Biochemist: The target is a RiboL-PSP-HEPN domain-containing protein from Alphaproteobacteria.

Target sequence: MKYFDVIEASYLATDIALSERQAADESSPLEIDGSPPAVTAQYVNERAYFVLLVAQFEDLVNNAVNVQIDRGREASDWRTRELWGAVVPRTKRIQDIPFKLRLALLIDRQRVEYRDACGLYDARNLIAHGVLDGPLSIQTAINQLRAVASLIQEVP

Starting binder: GSEEYKKLLDILKKFAEKLPNDKRWNVVIVHRVVAEAKRKGLTSKELVGKMDEEEKEALDFVLENNKEFRDLFLKQLEKE

The two are predicted to dock like this:
């Protein structure tokens, strides 16, 4: 995840700046019972940076999957070579493989880290399609993405 | 009060600039909670009473590692 730490630092700096601006502004939107949460600049900022961080994570996943595909296609065992050739035909791009399948090539689907990462990817897709009212903690997401990334780096 | 919260927010902003990301998170969490308390007009007792475990851990970090914040915040809490 090449730019993950710099993106996190930028989020932290911008979050303080937006919070400070809101604290100086004495006007606040009225919250009405039963309505969706107010969409503030901080709320949007959190979601924008979350999308950037998931993109960094997806790049790590894609690079690791390409390594596994190349090893499988060049394995000494002929059955292994045939299996990888059938599962990932050379005519497919890695982005054409669903994310959940890409990740399953790297870590066990039974692990909590797998489910967490799939959930974060789904949340990113909702945000990218304009669904901003879902729950999100960018801090929790960062911790979960780092945990999954650590497991991926352990794959031989 | 609002004046004291403004001073606390200024202290937190300067403190955050000195820290790496992992420790800076504590200061950002406290800054958000204090800013919300200022906006809502909460007392320091009300603020602390509404904090969850993560927010209390972040507050403990700031109190332990920043004397200026600690002295001002505890003084506020004692007056209430």
């Amino acid at each position: 995840m090449k730019y993950f730490d710099v993106i996190e630092a930028s989020y932290l700096a911008t979050d303080i700046a937006l919070s400070e601006r809101q604290a100086a502004d004495e006007s606040s939107p009225l919250e009405i019972d039963g309505s969706p949460p107010a969409v503030t600049a901080q709320y949007v900022n959190e979601r924008a940076y979350f999308v950037l961080l998931v993109a960094q994570f997806e790049d790590l996943v894609n690079n690791a999957v390409n390594v596994q595909i190349d090893r499988g296609r060049e394995a000494s065992d002929w059955r292994t070579r045939e299996l990888w050739g059938a599962v990932v035909p050379r005519t497919k791009r890695i982005q054409d493989i669903p994310f959940k399948l890409r990740l399953a090539l790297l870590i066990d689907r039974q692990r909590v880290e797998y489910r967490d990462a799939c959930g974060l990817y789904d949340a990113r897709n909702l945000i990218a399609h304009g669904v901003l009212d879902g729950p999100l903690s960018i801090q929790t997401a960062i911790n979960q993405l780092r945990a999954v990334a650590s497991l991926i780096q352990e794959v031989p | 009060g609002s004046e004291e919260y403004k001073k606390l927010l200024d202290i937190l902003k300067k403190f955050a600039e000195k820290l790496p990301n992992d420790k800076r998170w504590n200061v950002v969490i406290v800054h958000r909670v204090v800013a919300e308390a200022k906006r809502k007009g909460l007392t320091s007792k009300e603020l602390v009473g509404k904090m969850d475990e993560e927010e209390k851990e972040a507050l403990d970090f700031v109190l332990e590692n920043n004397k200026e914040f600690r002295d001002l915040f505890l003084k506020q809490l004692e007056k209430e």

Structural biologist: The structures and outcomes we discuss are computed predictions, plausible but unverified by measurement.

Biochemist: The first round mutates the binder's valine 28 to alanine and alanine 35 to glycine. How does predicted affinity change?

Structural biologist: It falls. In the binder's second helix, Val28 rests against target Leu12 and Ile16, while Ala35 grazes target Ser19 and Ala23. The variant cannot be placed confidently. Lost hydrophobic surface or glycine's loosening of the helix could be responsible.

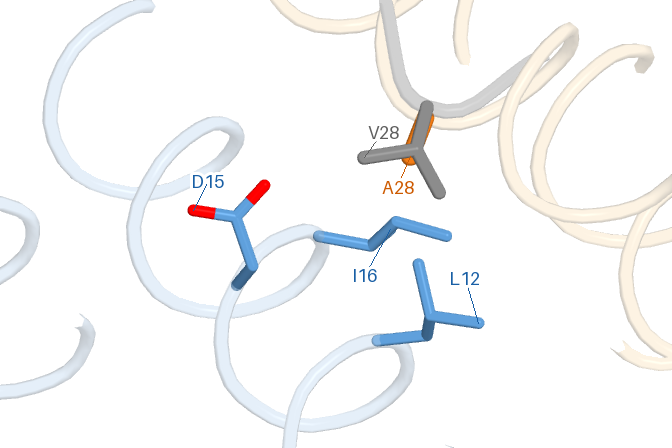
Valine 28 to alanine near target Leu12, Asp15 and Ile16, with the old side chain gray, the new one orange and target residues blue. Here and below, any dashes link polar atoms that lie close in one sampled model; the text follows the consensus of the predictions, so the two can differ.

Biochemist: With tryptophan 25 to tyrosine and glutamate 54 to methionine, is the binder stronger or weaker than the current lead, our starting design?

Structural biologist: Much weaker, by prediction. Binder Trp25 hydrogen-bonds to target Glu8 and lies against Tyr11, Leu12, Gln139 and Ile142; binder Glu54 hydrogen-bonds to Gln139. No reliable pose emerges. Tyrosine's smaller ring may fit poorly, but methionine also gives up a polar side chain.

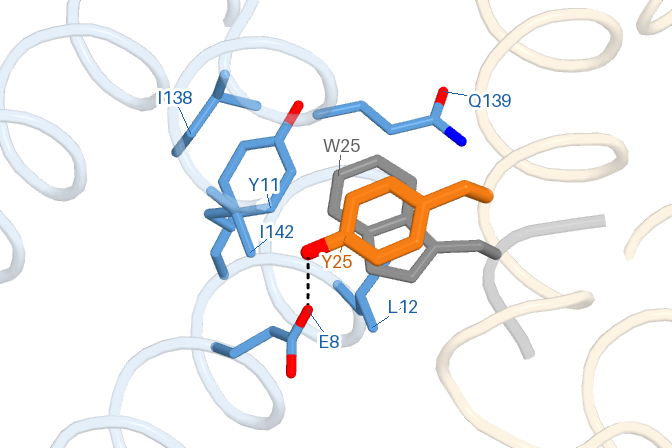
Tryptophan 25 to tyrosine, with target Glu8, Tyr11, Leu12, Gln139 and Ile142.

Biochemist: Arginine 32 to glutamate: good idea or bad idea for binding?

Structural biologist: Bad idea; predicted binding drops sharply. Binder Arg32 forms a salt bridge with target Asp15. The variant's placement is uncertain, but swapping attraction for repulsion is the likely cause.

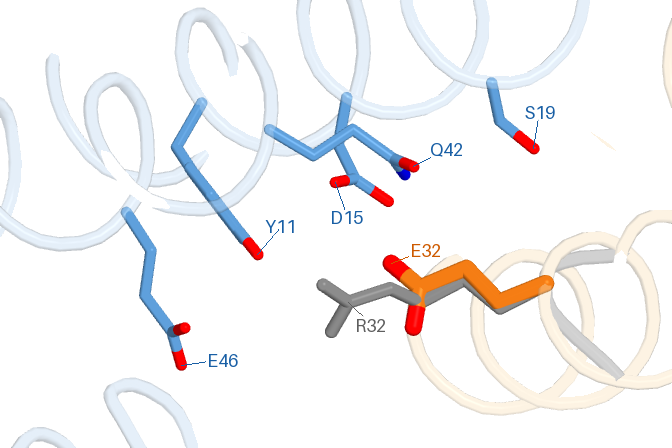
Arginine 32 to glutamate, overlaid on the earlier pose near target Asp15, Gln42 and Glu46.

Biochemist: Is arginine 39 to serine better, worse or the same?

Structural biologist: Far better in the model, so it becomes the current lead. Binder Arg39 only brushes target Ser28, and serine only brushes Gln22. Elsewhere, binder Val28 gains contact with target Asp15, while binder His31 loses contact with Glu20. The helix may settle differently, though these contacts hardly explain so large a gain.

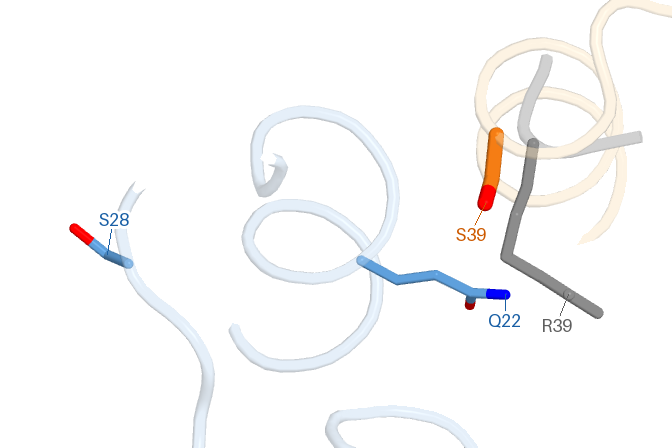
Arginine 39 to serine, with target Gln22 and Ser28.

Biochemist: What do arginine 24 to isoleucine and valine 28 to leucine do to affinity?

Structural biologist: Predicted affinity falls steeply. Both original residues lean on target Leu12, with Val28 also meeting Asp15 and Ile16, and the variant finds no convincing pose. Leucine could crowd that spot, or isoleucine could lack arginine's reach; the pair doesn't separate those possibilities.

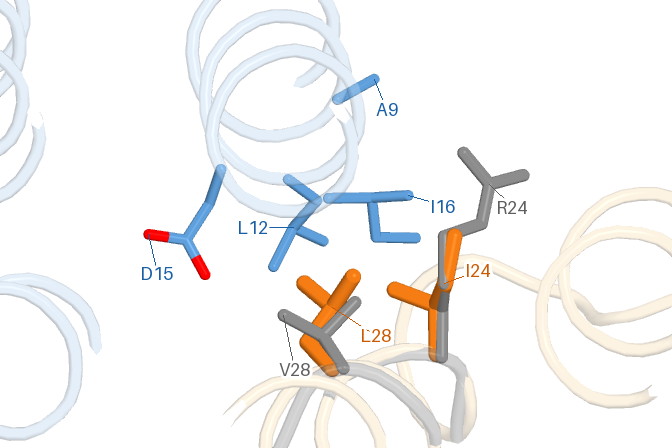
Valine 28 to leucine and arginine 24 to isoleucine, overlaid on the earlier pose near target Leu12, Asp15 and Ile16.

Biochemist: Does lysine 38 to glutamate make a stronger or weaker binder?

Structural biologist: A much weaker one is predicted. Binder Lys38 touches target Ala23 and hydrogen-bonds to its backbone, whereas glutamate scarcely reaches it. Lysine can donate a hydrogen bond to a carbonyl and a carboxylate cannot, which probably matters, as may adding negative charge near an acidic surface.

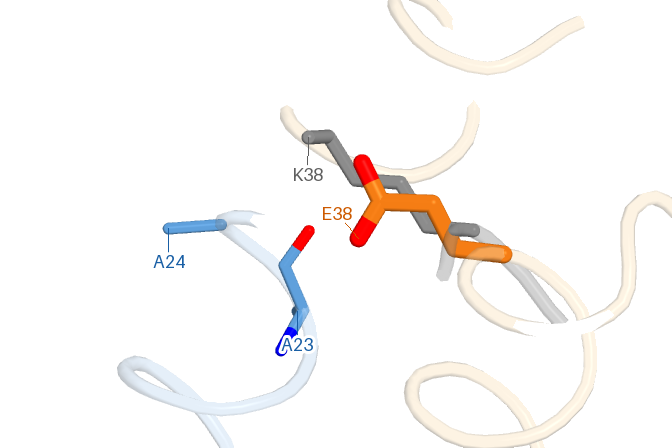
Lysine 38 to glutamate, with target Ala23 and Ala24.

Biochemist: Valine 33 to alanine with arginine 70 to lysine: good or bad for binding?

Structural biologist: Good; predicted affinity rises, and both mutations join the current lead. Neither position, in the binder's second and fifth helices respectively, touches the target consistently before or after. Binder Ser39 now settles against target Gln22, so the effect may be indirect, and neither mutation can be credited alone.

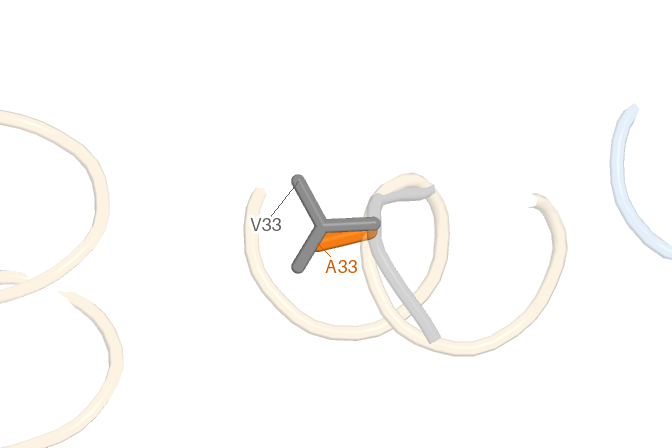
Valine 33 to alanine, with no target residue close enough to draw.

Biochemist: How does glutamate 36 to leucine compare with the current lead?

Structural biologist: About the same in the prediction, so it isn't kept. Both side chains merely skim target Gln22. Apparently neither the charge nor a hydrophobic replacement contributes much here.

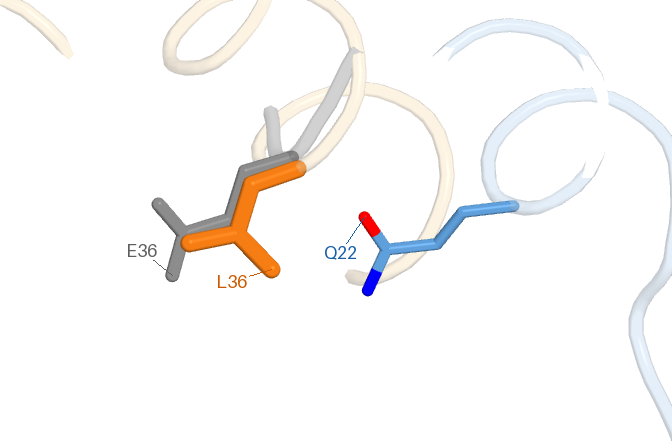
Glutamate 36 to leucine, with target Gln22.

Biochemist: What happens to affinity with lysine 6 to leucine and tryptophan 25 to glutamine?

Structural biologist: It is predicted to fall. Leu6, in the binder's first helix, grazes target Ala23, where lysine had no lasting contact. Gln25 keeps target Gln139 and hydrogen-bonds to Asn143, but loses Glu8, Tyr11 and Leu12. New contacts, including a salt bridge from binder Arg32 to target Glu46, don't compensate. I suspect the missing ring, though both positions change.

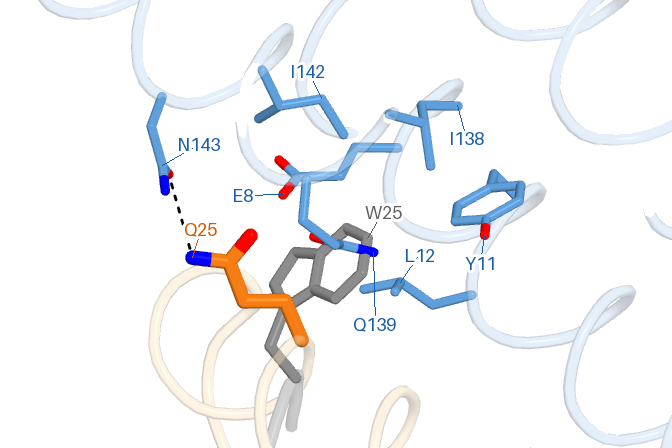
Tryptophan 25 to glutamine, with target Glu8, Tyr11, Leu12, Gln139 and Asn143.

Biochemist: Is the serine 39 to leucine variant stronger or weaker?

Structural biologist: Weaker, according to the model. Leucine sits against target Gln22 just as serine does, and binder His31 regains contact with target Glu20. The contacts don't account for the decline.

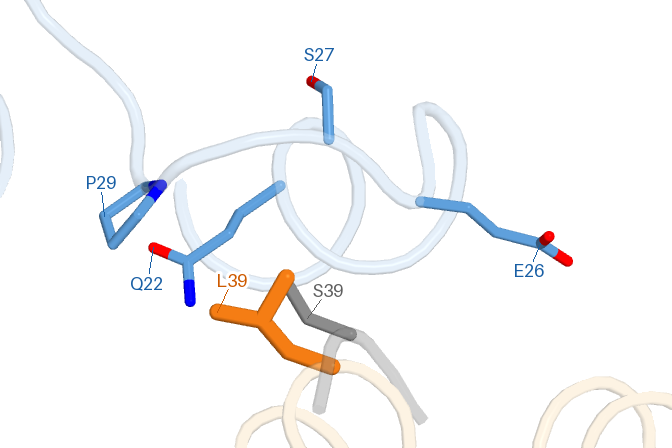
Serine 39 to leucine, with target Gln22, Glu26, Ser27 and Pro29.

Biochemist: Arginine 24 to methionine plus lysine 38 to arginine: good idea or bad?

Structural biologist: Bad; expected binding drops a long way. Binder Arg24 rests on target Leu12 and binder Lys38 bonds to the backbone of Ala23, but the variant has no trustworthy pose. Arginine preserves the charge at 38, so either shape matters there, or methionine at 24 is costly, or both.

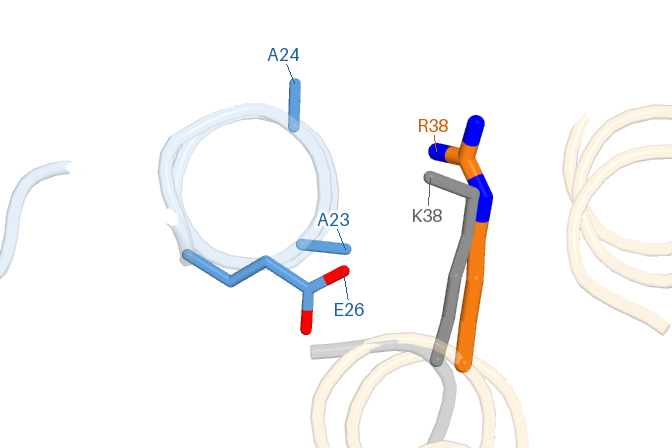
Lysine 38 to arginine, with target Ala23, Ala24 and Glu26.

Biochemist: Is glutamate 36 to asparagine with lysine 75 to serine better, worse or the same?

Structural biologist: Better, as modelled, and the current lead takes both. Binder Asn36 hydrogen-bonds to target Gln22, which glutamate hardly touched. Binder His31 now contacts and hydrogen-bonds to target Glu20, while binder Lys13 leaves it. Position 75 has no steady target contact either way. Asparagine's amide is a plausible cause, since removing the charge with leucine gained nothing, but it isn't tested alone.

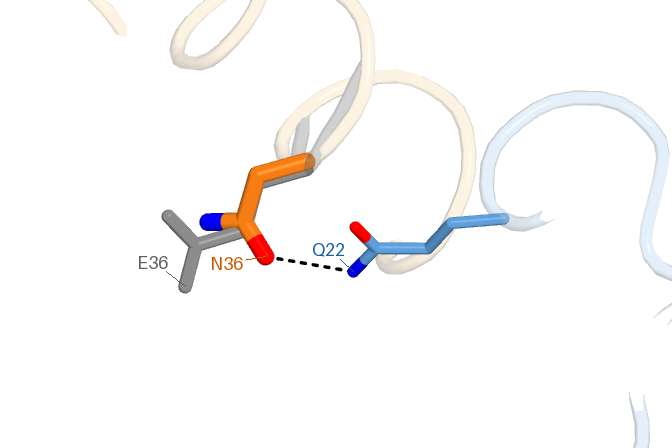
Glutamate 36 to asparagine, with target Gln22.

Biochemist: How does affinity respond to tryptophan 25 to isoleucine?

Structural biologist: Predicted affinity falls. Isoleucine still meets target Leu12 and Gln139, but loses Tyr11 and the hydrogen bond to Glu8. Binder His31 also lets go of target Glu20, and new polar contacts elsewhere don't make up for it. Hydrophobicity alone seems insufficient: tryptophan supplies both a broad ring and a hydrogen-bond donor.

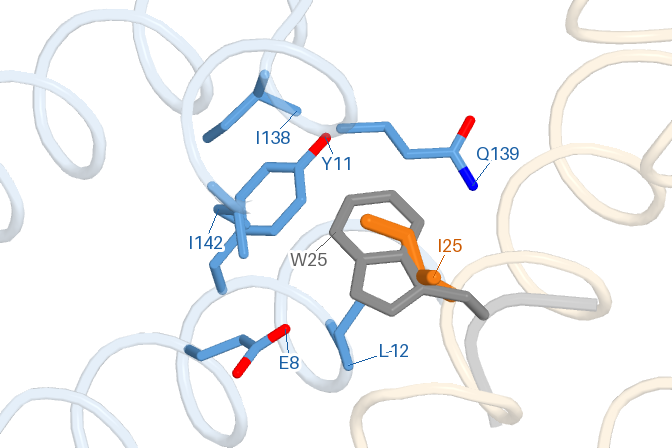
Tryptophan 25 to isoleucine, with target Glu8, Tyr11, Leu12 and Gln139.

Biochemist: Stronger or weaker with serine 39 to tryptophan?

Structural biologist: Neither; predicted binding is roughly equivalent, and serine stays. Tryptophan keeps target Gln22, reaches Asp25 and Pro29, and hydrogen-bonds to the backbone of Ser27. However, binder His31 loses its hold on target Glu20, so gains and losses may cancel. Since tryptophan is tolerated and leucine does worse, size alone can't explain this position.

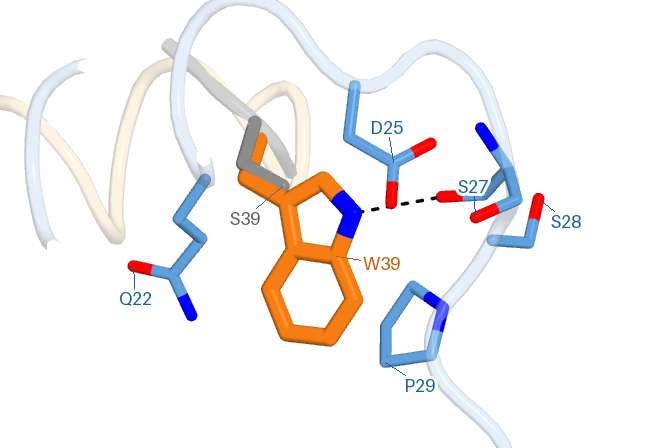
Serine 39 to tryptophan, with target Gln22, Asp25, Ser27 and Pro29.

Biochemist: Valine 28 to alanine, on its own: good or bad for binding?

Structural biologist: Bad, with a large predicted drop. Valine touches target Leu12, Asp15 and Ile16, while alanine retains only Ile16. Binder His31 also loses its hydrogen bond to target Glu20, and binder Ser39 slips off Gln22. Valine's branched side chain probably fills a space that helps seat the whole helix.

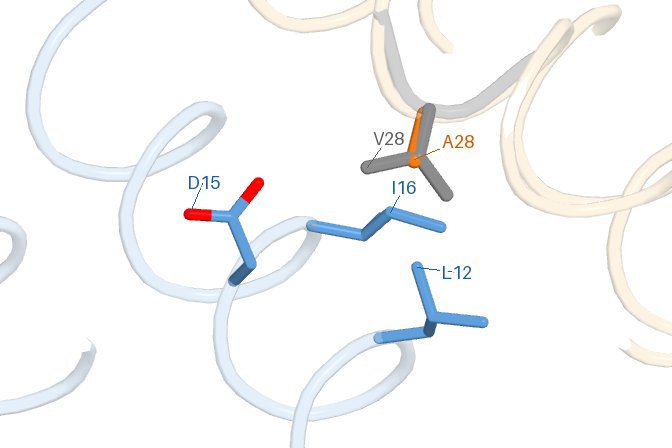
Valine 28 to alanine, with target Leu12, Asp15 and Ile16.

Biochemist: Is arginine 24 to alanine with tryptophan 25 to glutamine better, worse or the same?

Structural biologist: Worse, by prediction. Binder Ala24 barely reaches target Leu12, which arginine leaned on. Binder Gln25 keeps the hydrogen bond to target Glu8 and the contact with Gln139, but loses Tyr11 and Leu12, and binder His31 releases Glu20. The hydrogen bond apparently isn't enough once both side chains retreat from Leu12.

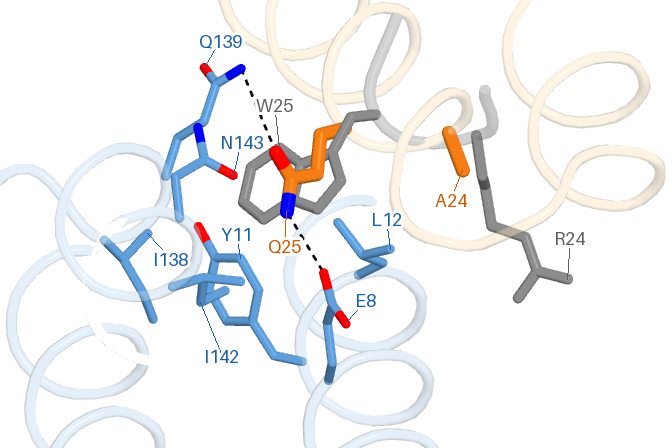
Tryptophan 25 to glutamine and arginine 24 to alanine, with target Glu8, Tyr11, Leu12 and Gln139.

Biochemist: Which design comes out best overall?

Structural biologist: The one carrying arginine 39 to serine, valine 33 to alanine, arginine 70 to lysine, glutamate 36 to asparagine and lysine 75 to serine. It is predicted to bind far better than the start, with a confidently modelled interface.

Final binder: GSEEYKKLLDILKKFAEKLPNDKRWNVVIVHRAVANAKSKGLTSKELVGKMDEEEKEALDFVLENNKEFKDLFLSQLEKE

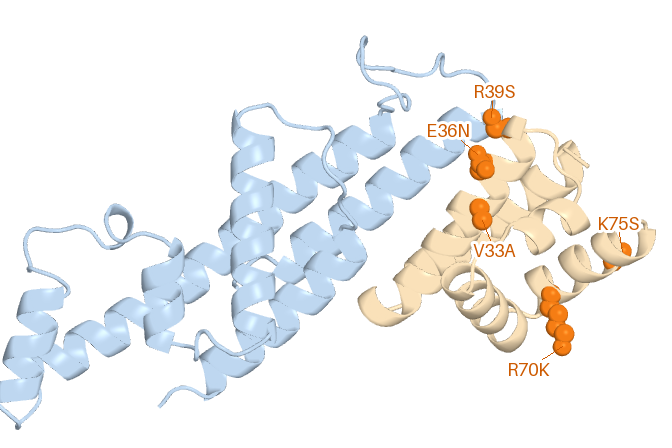
The final complex, with the target pale blue, the binder pale orange and side chains that differ from the start as orange spheres.

Biochemist: So what does this target want from a binder?

Structural biologist: The predictions favor a helix laid along the target's stretch from Asp5 to Ala23. On the binder, they favor tryptophan at 25, covering target Tyr11, Leu12 and Gln139 while bonding to Glu8, and valine at 28 against Leu12 and Ile16. They also favor arginine at 32 opposite target Asp15, and lysine at 38 for the backbone of Ala23.

Near target Gln22, small polar residues do well: binder Ser39 and, less certainly, Asn36. Binder Asn21 and His31 hydrogen-bond to the target but are never mutated, and Arg24 looks worth keeping, though it only ever changes alongside another position.

The predictions argue against glutamate at binder positions 32 or 38, smaller side chains at 25 or 28, and arginine or leucine at 39. Extra contacts alone, as with tryptophan at 39, need not raise predicted affinity.